A surface made of short strands and turns poses a double problem. Its exposed backbone amides need hydrogen-bond partners in exchange for the water they lose, while the side chains between them, some greasy and some polar or acidic, each need a suitable neighbor. The target here, an acyltransferase from Gammaproteobacteria, offers such a surface to an 85-residue minibinder. All structures and binding effects described below are inferred by computation, not observed in experiments.

Target sequence: MSNVTIYSETSITVGDNTLLGAGVKIWDTDFHSLDAKIRMTPGDRGVSAAISIGKNCFIGAGSMILKGVSIGDNAVIGAGSVVAKDVPDNEVWAGNPCRFIKKICP

Starting binder: SPLRQELTIFLRPPKDGKFTKAEITLENSDDEIVKTFRDPRSGEPITITARRISDGNWRVTVEYKDKNGKVRVLTLSMRLEPAPQ

At the start, binder strand 1 pairs with the backbone of target Ser2 to Ser8, and strand 6 with target Val14 and Thr18. Each mutant is built on and compared with the reference, the best design up to that point. Residues belong to the binder unless marked as the target's.

## Mutant 1: positions 57 and 77

The edits are Asn57 to Arg and Ser77 to Gly. Asn57 hydrogen-bonds to the backbone of target Asn17, while Ser77 pairs with target Val14, lies against Gly15 and bonds to Asp16.

Together they are predicted to stabilize the complex, and this mutant becomes the reference. Arg57 rests on target Asn17, Gly77 keeps only its backbone pairing, and Thr75 now also pairs with target Val14. Several contacts vanish, but removing the serine side chain may let strand 6 settle better.

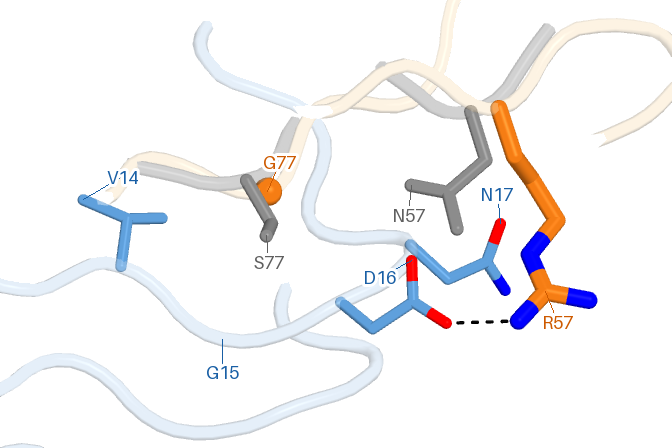
Ser77 to Gly and Asn57 to Arg beside target Val14 to Asn17, with old side chains gray, new ones orange and target residues blue. These views use one predicted model apiece and draw its polar contacts as dashes; a bond that most other predictions lack is treated as absent in the text.

## Mutant 2: positions 9 and 53

Ile9, which packs against target Ile6, changes to Leu, and Ile53, away from the interface, to Tyr.

Predicted affinity is essentially unchanged, so the reference stays. Leu9 covers the same target residue and Tyr53 makes no lasting contact. Either aliphatic isomer seems adequate at position 9.

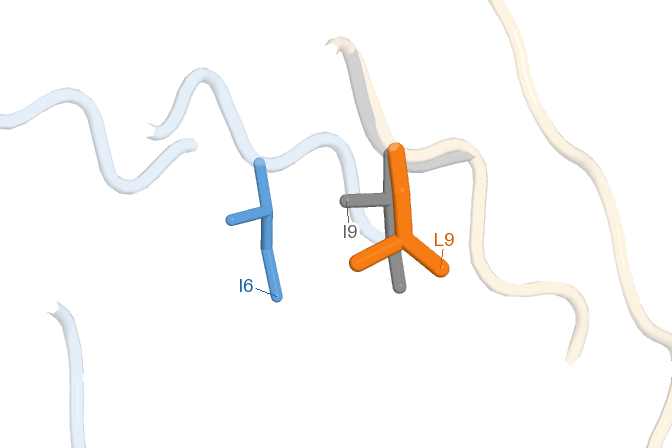
Ile9 to Leu next to target Ile6.

## Mutant 3: positions 7 and 76

This mutant combines Leu7 to Phe with Leu76 to Met. Leu7 sits against target Val4, and Leu76 against target Ile6 and Val14.

Predicted affinity is lower, and neither edit is kept. Both replacements touch the same partners as before, so contacts alone do not explain the loss. Leucine's shape may suit this aliphatic patch better.

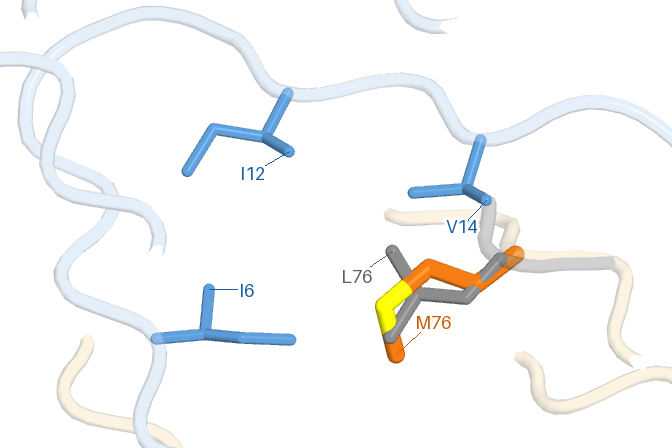
Leu76 to Met among target Ile6, Ile12 and Val14.

## Mutant 4: positions 7 and 59

Two side chains are shortened, Leu7 to Ala and Arg59 to Ala. Leu7 covers target Val4, whereas Arg59 only grazes target Asp16 in this reference.

The pair is predicted to destabilize the complex severely and is dropped. Ala7 hardly reaches target Val4, and Ala59 has no regular partner. Lost hydrophobic burial at position 7 is the likelier cause, since Arg59 was making little contact.

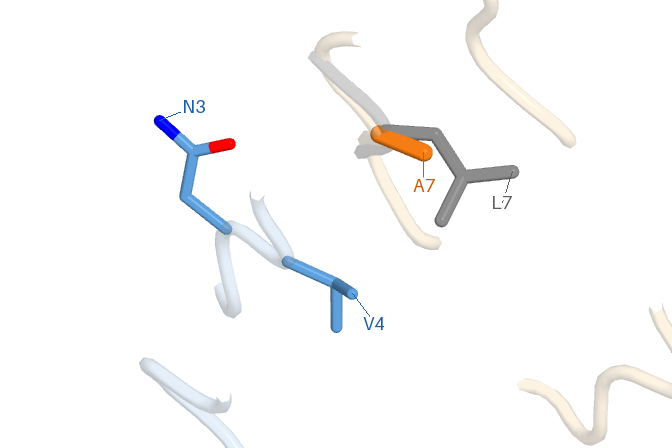
Leu7 to Ala beside target Asn3 and Val4.

## Mutant 5: positions 10 and 64

Here the edits are Phe10 to Ile and Tyr64 to Thr. The Phe10 ring lies over target Thr5 and Tyr7, and Tyr64 brushes target Ser8.

The mutant has lower predicted affinity and is set aside. Ile10 retains the backbone pairing and target Tyr7 but misses Thr5, while Phe19 loses target Phe31. A flat ring may span this surface better, although Thr64, now out of contact, could share the blame.

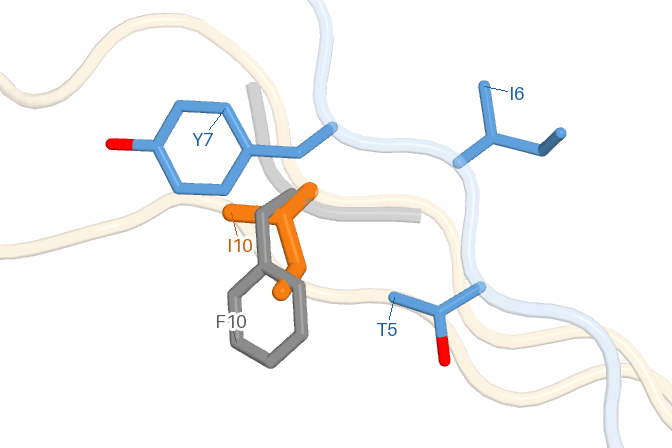
Phe10 to Ile with target Thr5, Ile6 and Tyr7.

## Mutant 6: positions 10, 58 and 75

Phe10 changes to Tyr, Trp58 to Met and Thr75 to Pro. Phe10 covers target Thr5 and Tyr7, Thr75 pairs with target Val14, and Trp58 has no steady target partner.

Predicted affinity falls sharply, leaving the reference in place. No reliable binding arrangement emerges, so there are no new contacts to read. An edit outside the interface can disturb the binder's own fold, but this mutant alone cannot identify a culprit.

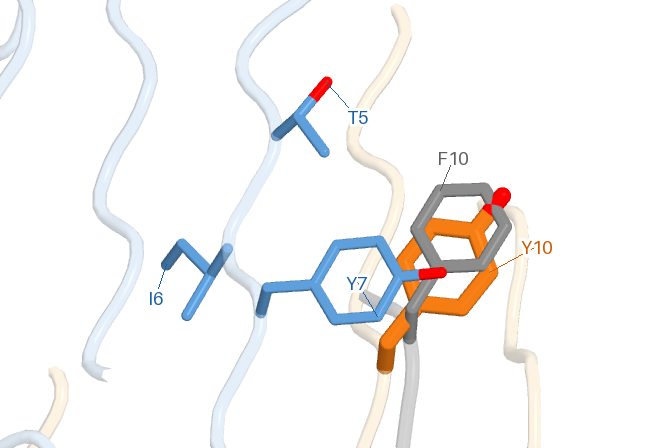
Phe10 to Tyr near target Thr5, Ile6 and Tyr7.

## Mutant 7: positions 6, 52 and 75

The edits are Glu6 to Asp, Arg52 to Lys and Thr75 to Pro. Glu6 touches target Asn3 and pairs with Val4, Thr75 pairs with target Val14, and Arg52 is off the interface.

This set is predicted to stabilize the complex and becomes the reference. Asp6 extends the pairing to target Ser2, and Leu76 regains target Ile12. Pro75 rests on target Thr13 and keeps the Val14 bond, necessarily through its carbonyl, as proline has no amide hydrogen. Both strands may be better seated, though no edit is isolated.

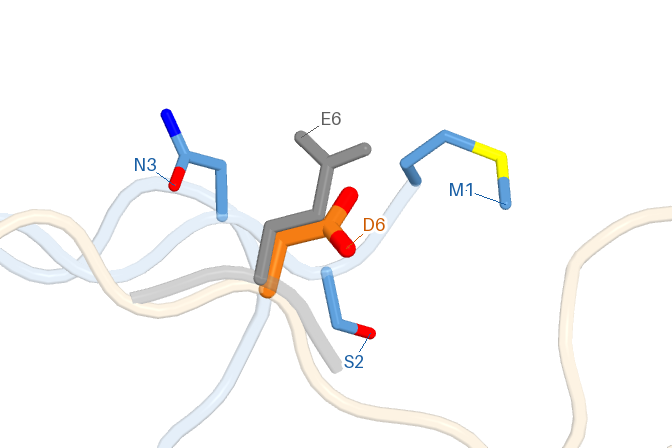
Glu6 to Asp alongside target Met1, Ser2 and Asn3.

## Mutant 8: positions 6, 7, 11 and 67

Asp6 to Glu comes with Leu7 to Lys, Leu11 to Ile and Lys67 to Arg. Asp6 pairs with target Ser2 and Val4, and Leu7 covers target Val4 and Ile6. Leu11 skims target Ser8, while Lys67 has no steady partner.

Much lower predicted affinity rules the mutant out, and its placement on the target is uncertain. Glu6 was compatible with earlier designs, so suspicion falls on Lys7, which would bring a charge into a greasy patch.

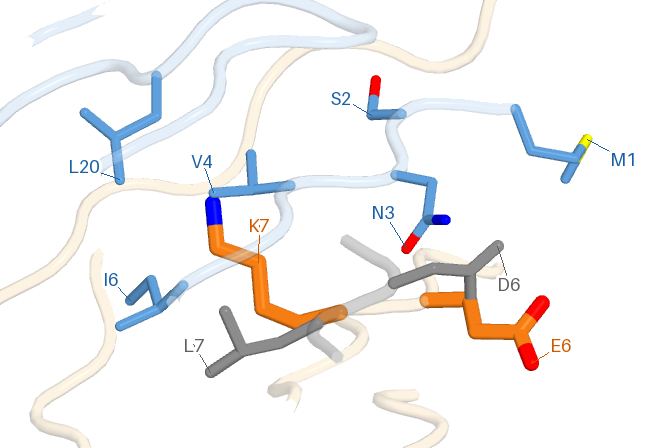
Asp6 to Glu and Leu7 to Lys, with the mutant laid onto the earlier design's pose, near target Met1 to Val4, Ile6 and Leu20.

## Mutant 9: positions 6, 8, 12 and 64

This mutant carries Asp6 to Glu, Thr8 to Asp, Arg12 to Lys and Tyr64 to Met. Asp6 and Thr8 both pair with the target backbone and touch target Asn3. Arg12 forms a salt bridge with target Glu9, and Tyr64 grazes target Ser8 and Thr10.

The edits are predicted to destabilize the complex greatly and are discarded. The model finds no convincing way to dock the binder. Aspartate favors strands much less than threonine does, so Asp8 might loosen the pairing, but the other edits cannot be excluded.

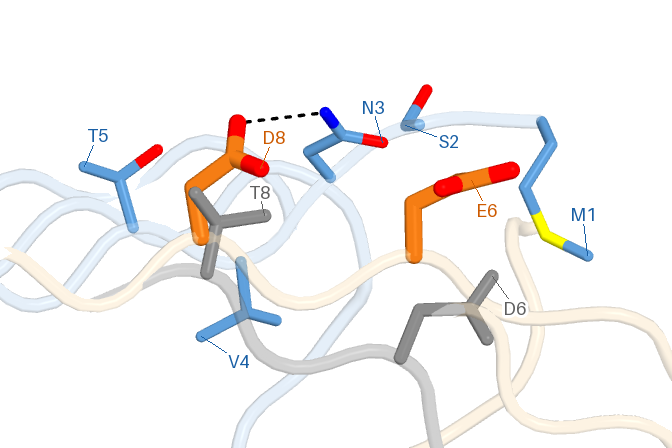
Thr8 to Asp and Asp6 to Glu opposite target Met1 to Thr5.

## Mutant 10: positions 16 and 79

Asp16, in a loop clear of the target, changes to Tyr, and Arg79 to Asn. Arg79 lies along target Asn17 and Leu19 and pairs with target Thr18.

Predicted affinity is far lower, so the reference holds. Tyr16 stays clear, while Asn79 keeps the old partners and even adds a bond to the backbone of target Asn17. The contacts offer no clear explanation, though the shorter side chain may bury less surface.

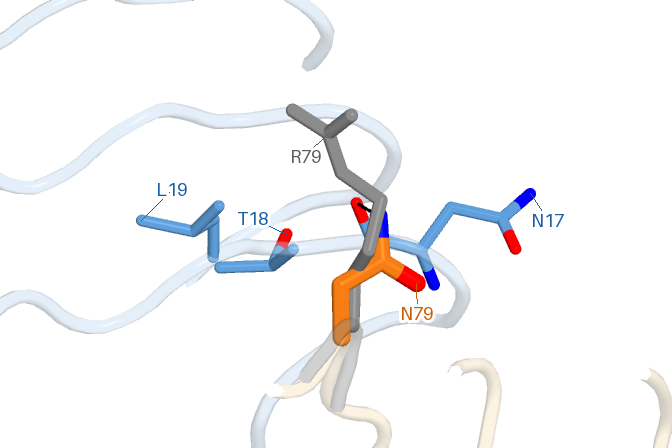
Arg79 to Asn beside target Asn17, Thr18 and Leu19.

## Mutant 11: positions 19 and 79

The edits are Phe19 to Leu and Arg79 to Met. Phe19 meets the rings of target Tyr7 and Phe31, and Arg79 spans target Asn17 to Leu19.

A large predicted destabilization follows, and both edits are dropped. Leu19 misses target Phe31, and Met79 pairs with target Leu20 instead of Thr18. Gln5, Thr8 and Ile9 also lose contacts, suggesting that the binder shifts when these two positions change.

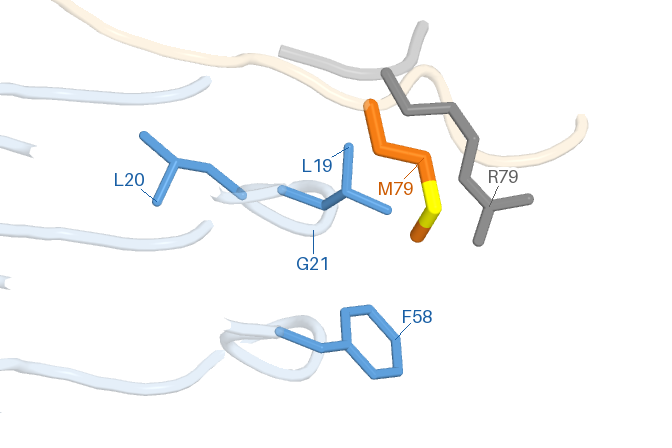
Arg79 to Met, with the old binder laid onto the new pose, near target Leu19, Leu20, Gly21 and Phe58.

## Mutant 12: positions 16 and 59

Asp16 to Ile is paired with Arg59 to Tyr. The binder's Asp16 has no steady target contact, while Arg59 now forms a salt bridge with the target's Asp16.

The edits are predicted to leave the complex about as stable as before, and the reference is retained. Neither new residue engages the target, but Arg57 now touches target Asp16. The salt bridge appears dispensable, perhaps because this neighbor compensates.

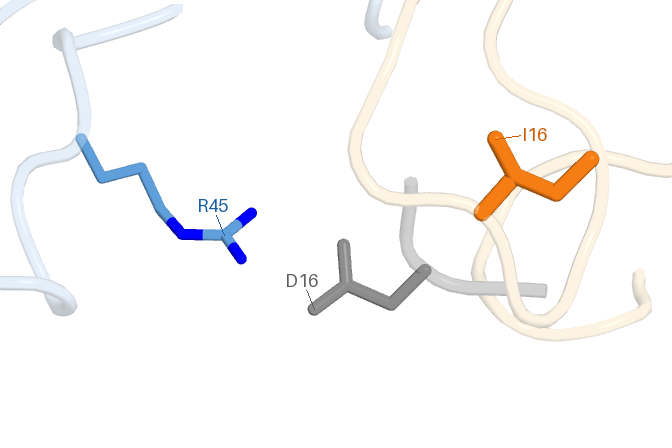
Binder Asp16 to Ile, shown with target Arg45.

## Mutant 13: positions 5, 7 and 78

Gln5 changes to Tyr, Leu7 to Phe and Met78 to Glu. Gln5 bonds to the backbone of target Ser2, Leu7 covers target Val4 and Ile6, and Met78 lightly touches target Gly15, Asn17, Thr18 and Leu20.

Predicted affinity drops steeply, with no trustworthy model of the complex, and nothing carries forward. Phe7 still allowed docking in mutant 3, so the added bulk at position 5 or a charge near target Leu20 may compound the problem.

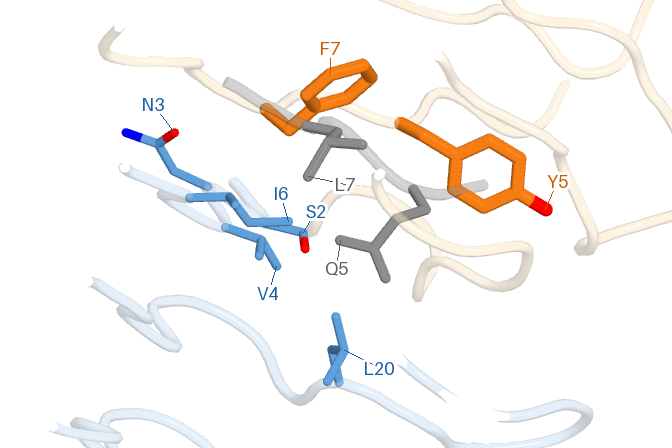
Leu7 to Phe and Gln5 to Tyr near target Ser2, Asn3, Val4, Ile6 and Leu20.

## Mutant 14: positions 19, 72, 80 and 84

The edits are Phe19 to Gln, Arg72 to Val, Leu80 to His and Pro84 to Leu. Phe19 contacts target Tyr7 and Phe31, and Arg72 bonds to the backbone of target Thr10. Leu80 grazes target Leu19, and Pro84 has no regular partner.

They are predicted to destabilize the complex strongly and are not adopted. Gln19 scarcely meets target Tyr7, Val72 loses the hydrogen bond, and little changes at positions 80 and 84. As in mutant 11, lost aromatic packing is a plausible contributor.

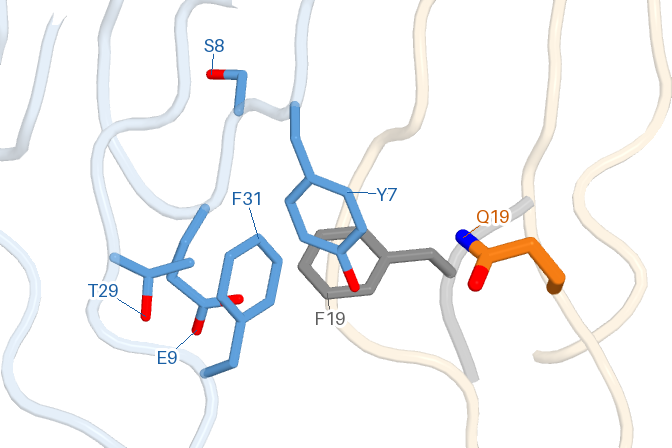
Phe19 to Gln with target Tyr7, Ser8, Glu9, Thr29 and Phe31.

## Mutant 15: positions 5 and 76

Gln5, bonded to the backbone of target Ser2, changes to Glu. Leu76, nestled against target Ile6, Ile12 and Val14, changes to Ile.

The reference stays, as predicted affinity is lower. Glu5 still bonds to target Ser2, but its carboxylate cannot donate to a backbone carbonyl. Ile76 keeps the same neighbors, so any cost there probably lies in shape, as it may with methionine.

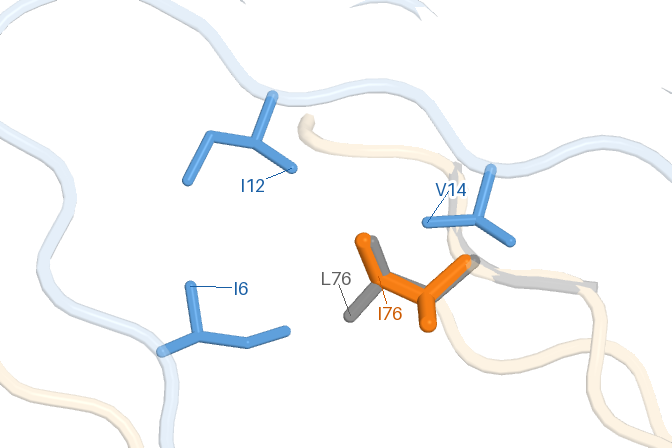
Leu76 to Ile among target Ile6, Ile12 and Val14.

## Mutant 16: positions 7, 16, 67 and 74

Leu7 to Ala joins Asp16 to Arg, Lys67 to Leu and Leu74 to Ile. Leu7 covers target Val4 and Ile6, Leu74 skims target Ser8, Ser11 and Ile12, and the other two lack steady partners.

Predicted affinity is much lower, and the set is discarded. Ile74 takes over target Ile12 from Leu76, while Ala7 again falls short of the target. The resemblance to mutant 4 suggests that the gap at position 7 is costly.

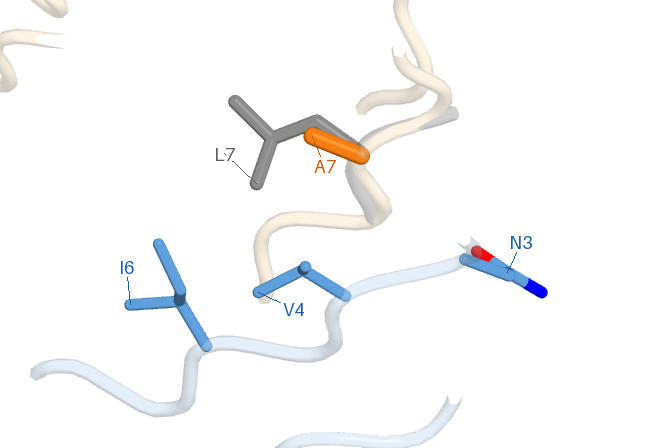
Leu7 to Ala facing target Asn3, Val4 and Ile6.

## Mutant 17: positions 10, 13, 14 and 81

The edits are Phe10 to Tyr, Pro13 to Thr, Pro14 to Asn and Glu81 to Leu. Phe10 lies over target Thr5 and Tyr7, Glu81 touches target Leu19, and both prolines are off the interface.

The combination is predicted to stabilize the complex and becomes the reference. Tyr10 preserves the ring contacts, Leu81 covers target Leu19 and Gly21, and Arg12 gains backbone pairing with target Ser8. A greasier partner for target Leu19 and a freer loop could both help. With Tyr10 and Pro75 both accommodated here, Trp58 to Met becomes the main suspect in mutant 6.

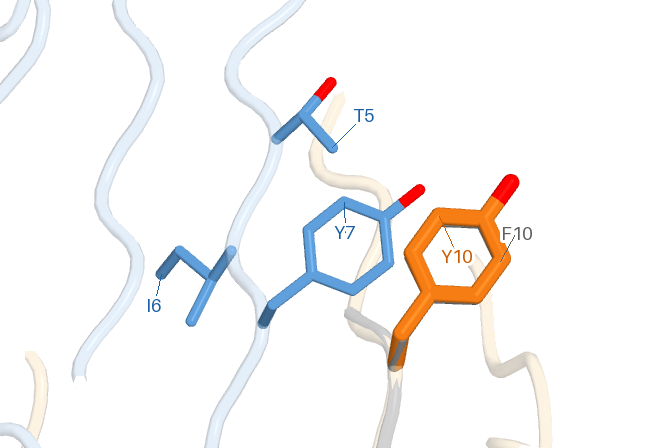
Phe10 to Tyr against target Thr5, Ile6 and Tyr7.

## Mutant 18: positions 59, 74 and 78

Arg59 changes to Lys, Leu74 to Val and Met78 to His. Arg59 packs on and forms a salt bridge with target Asp16. Leu74 and Met78 make only glancing contacts, including target Ile12 and Leu20 respectively.

These edits are predicted to destabilize the complex and are not kept. Lys59 retains the salt bridge and His78 presses on target Leu20, but Leu7 loses target Ile6 and Leu76 loses target Ile12. Looser hydrophobic packing is the likely cost.

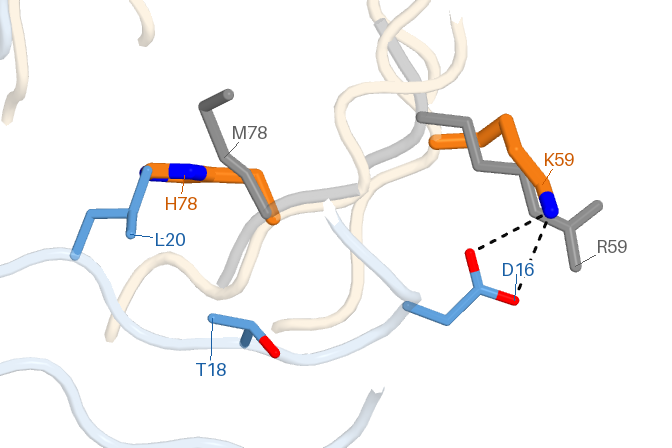
Met78 to His and Arg59 to Lys near target Asp16, Thr18 and Leu20.

## What the target wants

The best design is mutant 17, which also carries the edits of mutants 1 and 7. Its interface is modelled with confidence, and its predicted affinity is far higher than that of the starting binder.

Final binder: SPLRQDLTIYLRTNKDGKFTKAEITLENSDDEIVKTFRDPRSGEPITITARKISDGRWRVTVEYKDKNGKVRVLPLGMRLLPAPQ

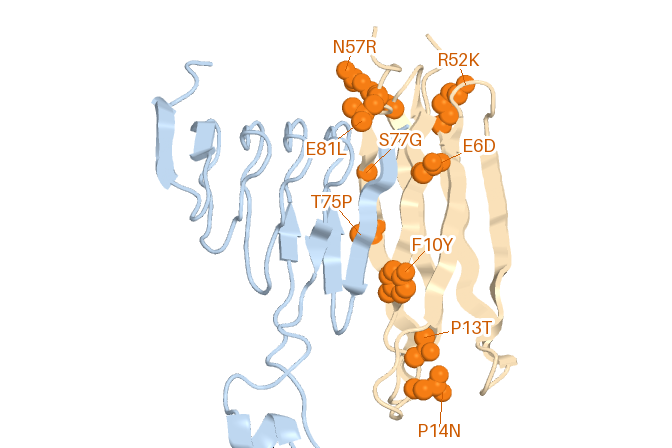
The final complex, with the target pale blue, the binder pale orange and side chains that differ from the start as orange spheres.

The predictions favor backbone pairing on both sides of a hydrophobic patch. Binder positions 6, 8, 10 and 12 pair along target Ser2 to Ser8, while Pro75, Gly77 and Arg79 pair with target Val14 and Thr18. Between them, leucines at 7 and 76 and Ile or Leu at 9 cover target Val4, Ile6, Ile12 and Val14. Aromatic rings at 10 and 19 suit target Tyr7 and its neighbors Thr5 and Phe31, while Arg79 and Leu81 share target Leu19. At the rim, Arg12 and Lys67 meet target Glu9 and Arg57 meets target Asn17, whereas the salt bridge from Arg59 seems optional.

Because edits always come in groups, single-position preferences remain inferences. The predictions argue against shrinking or charging position 7, reshaping Leu76, removing either aromatic ring, or replacing Arg79, and they suggest leaving Thr8 and Trp58 alone.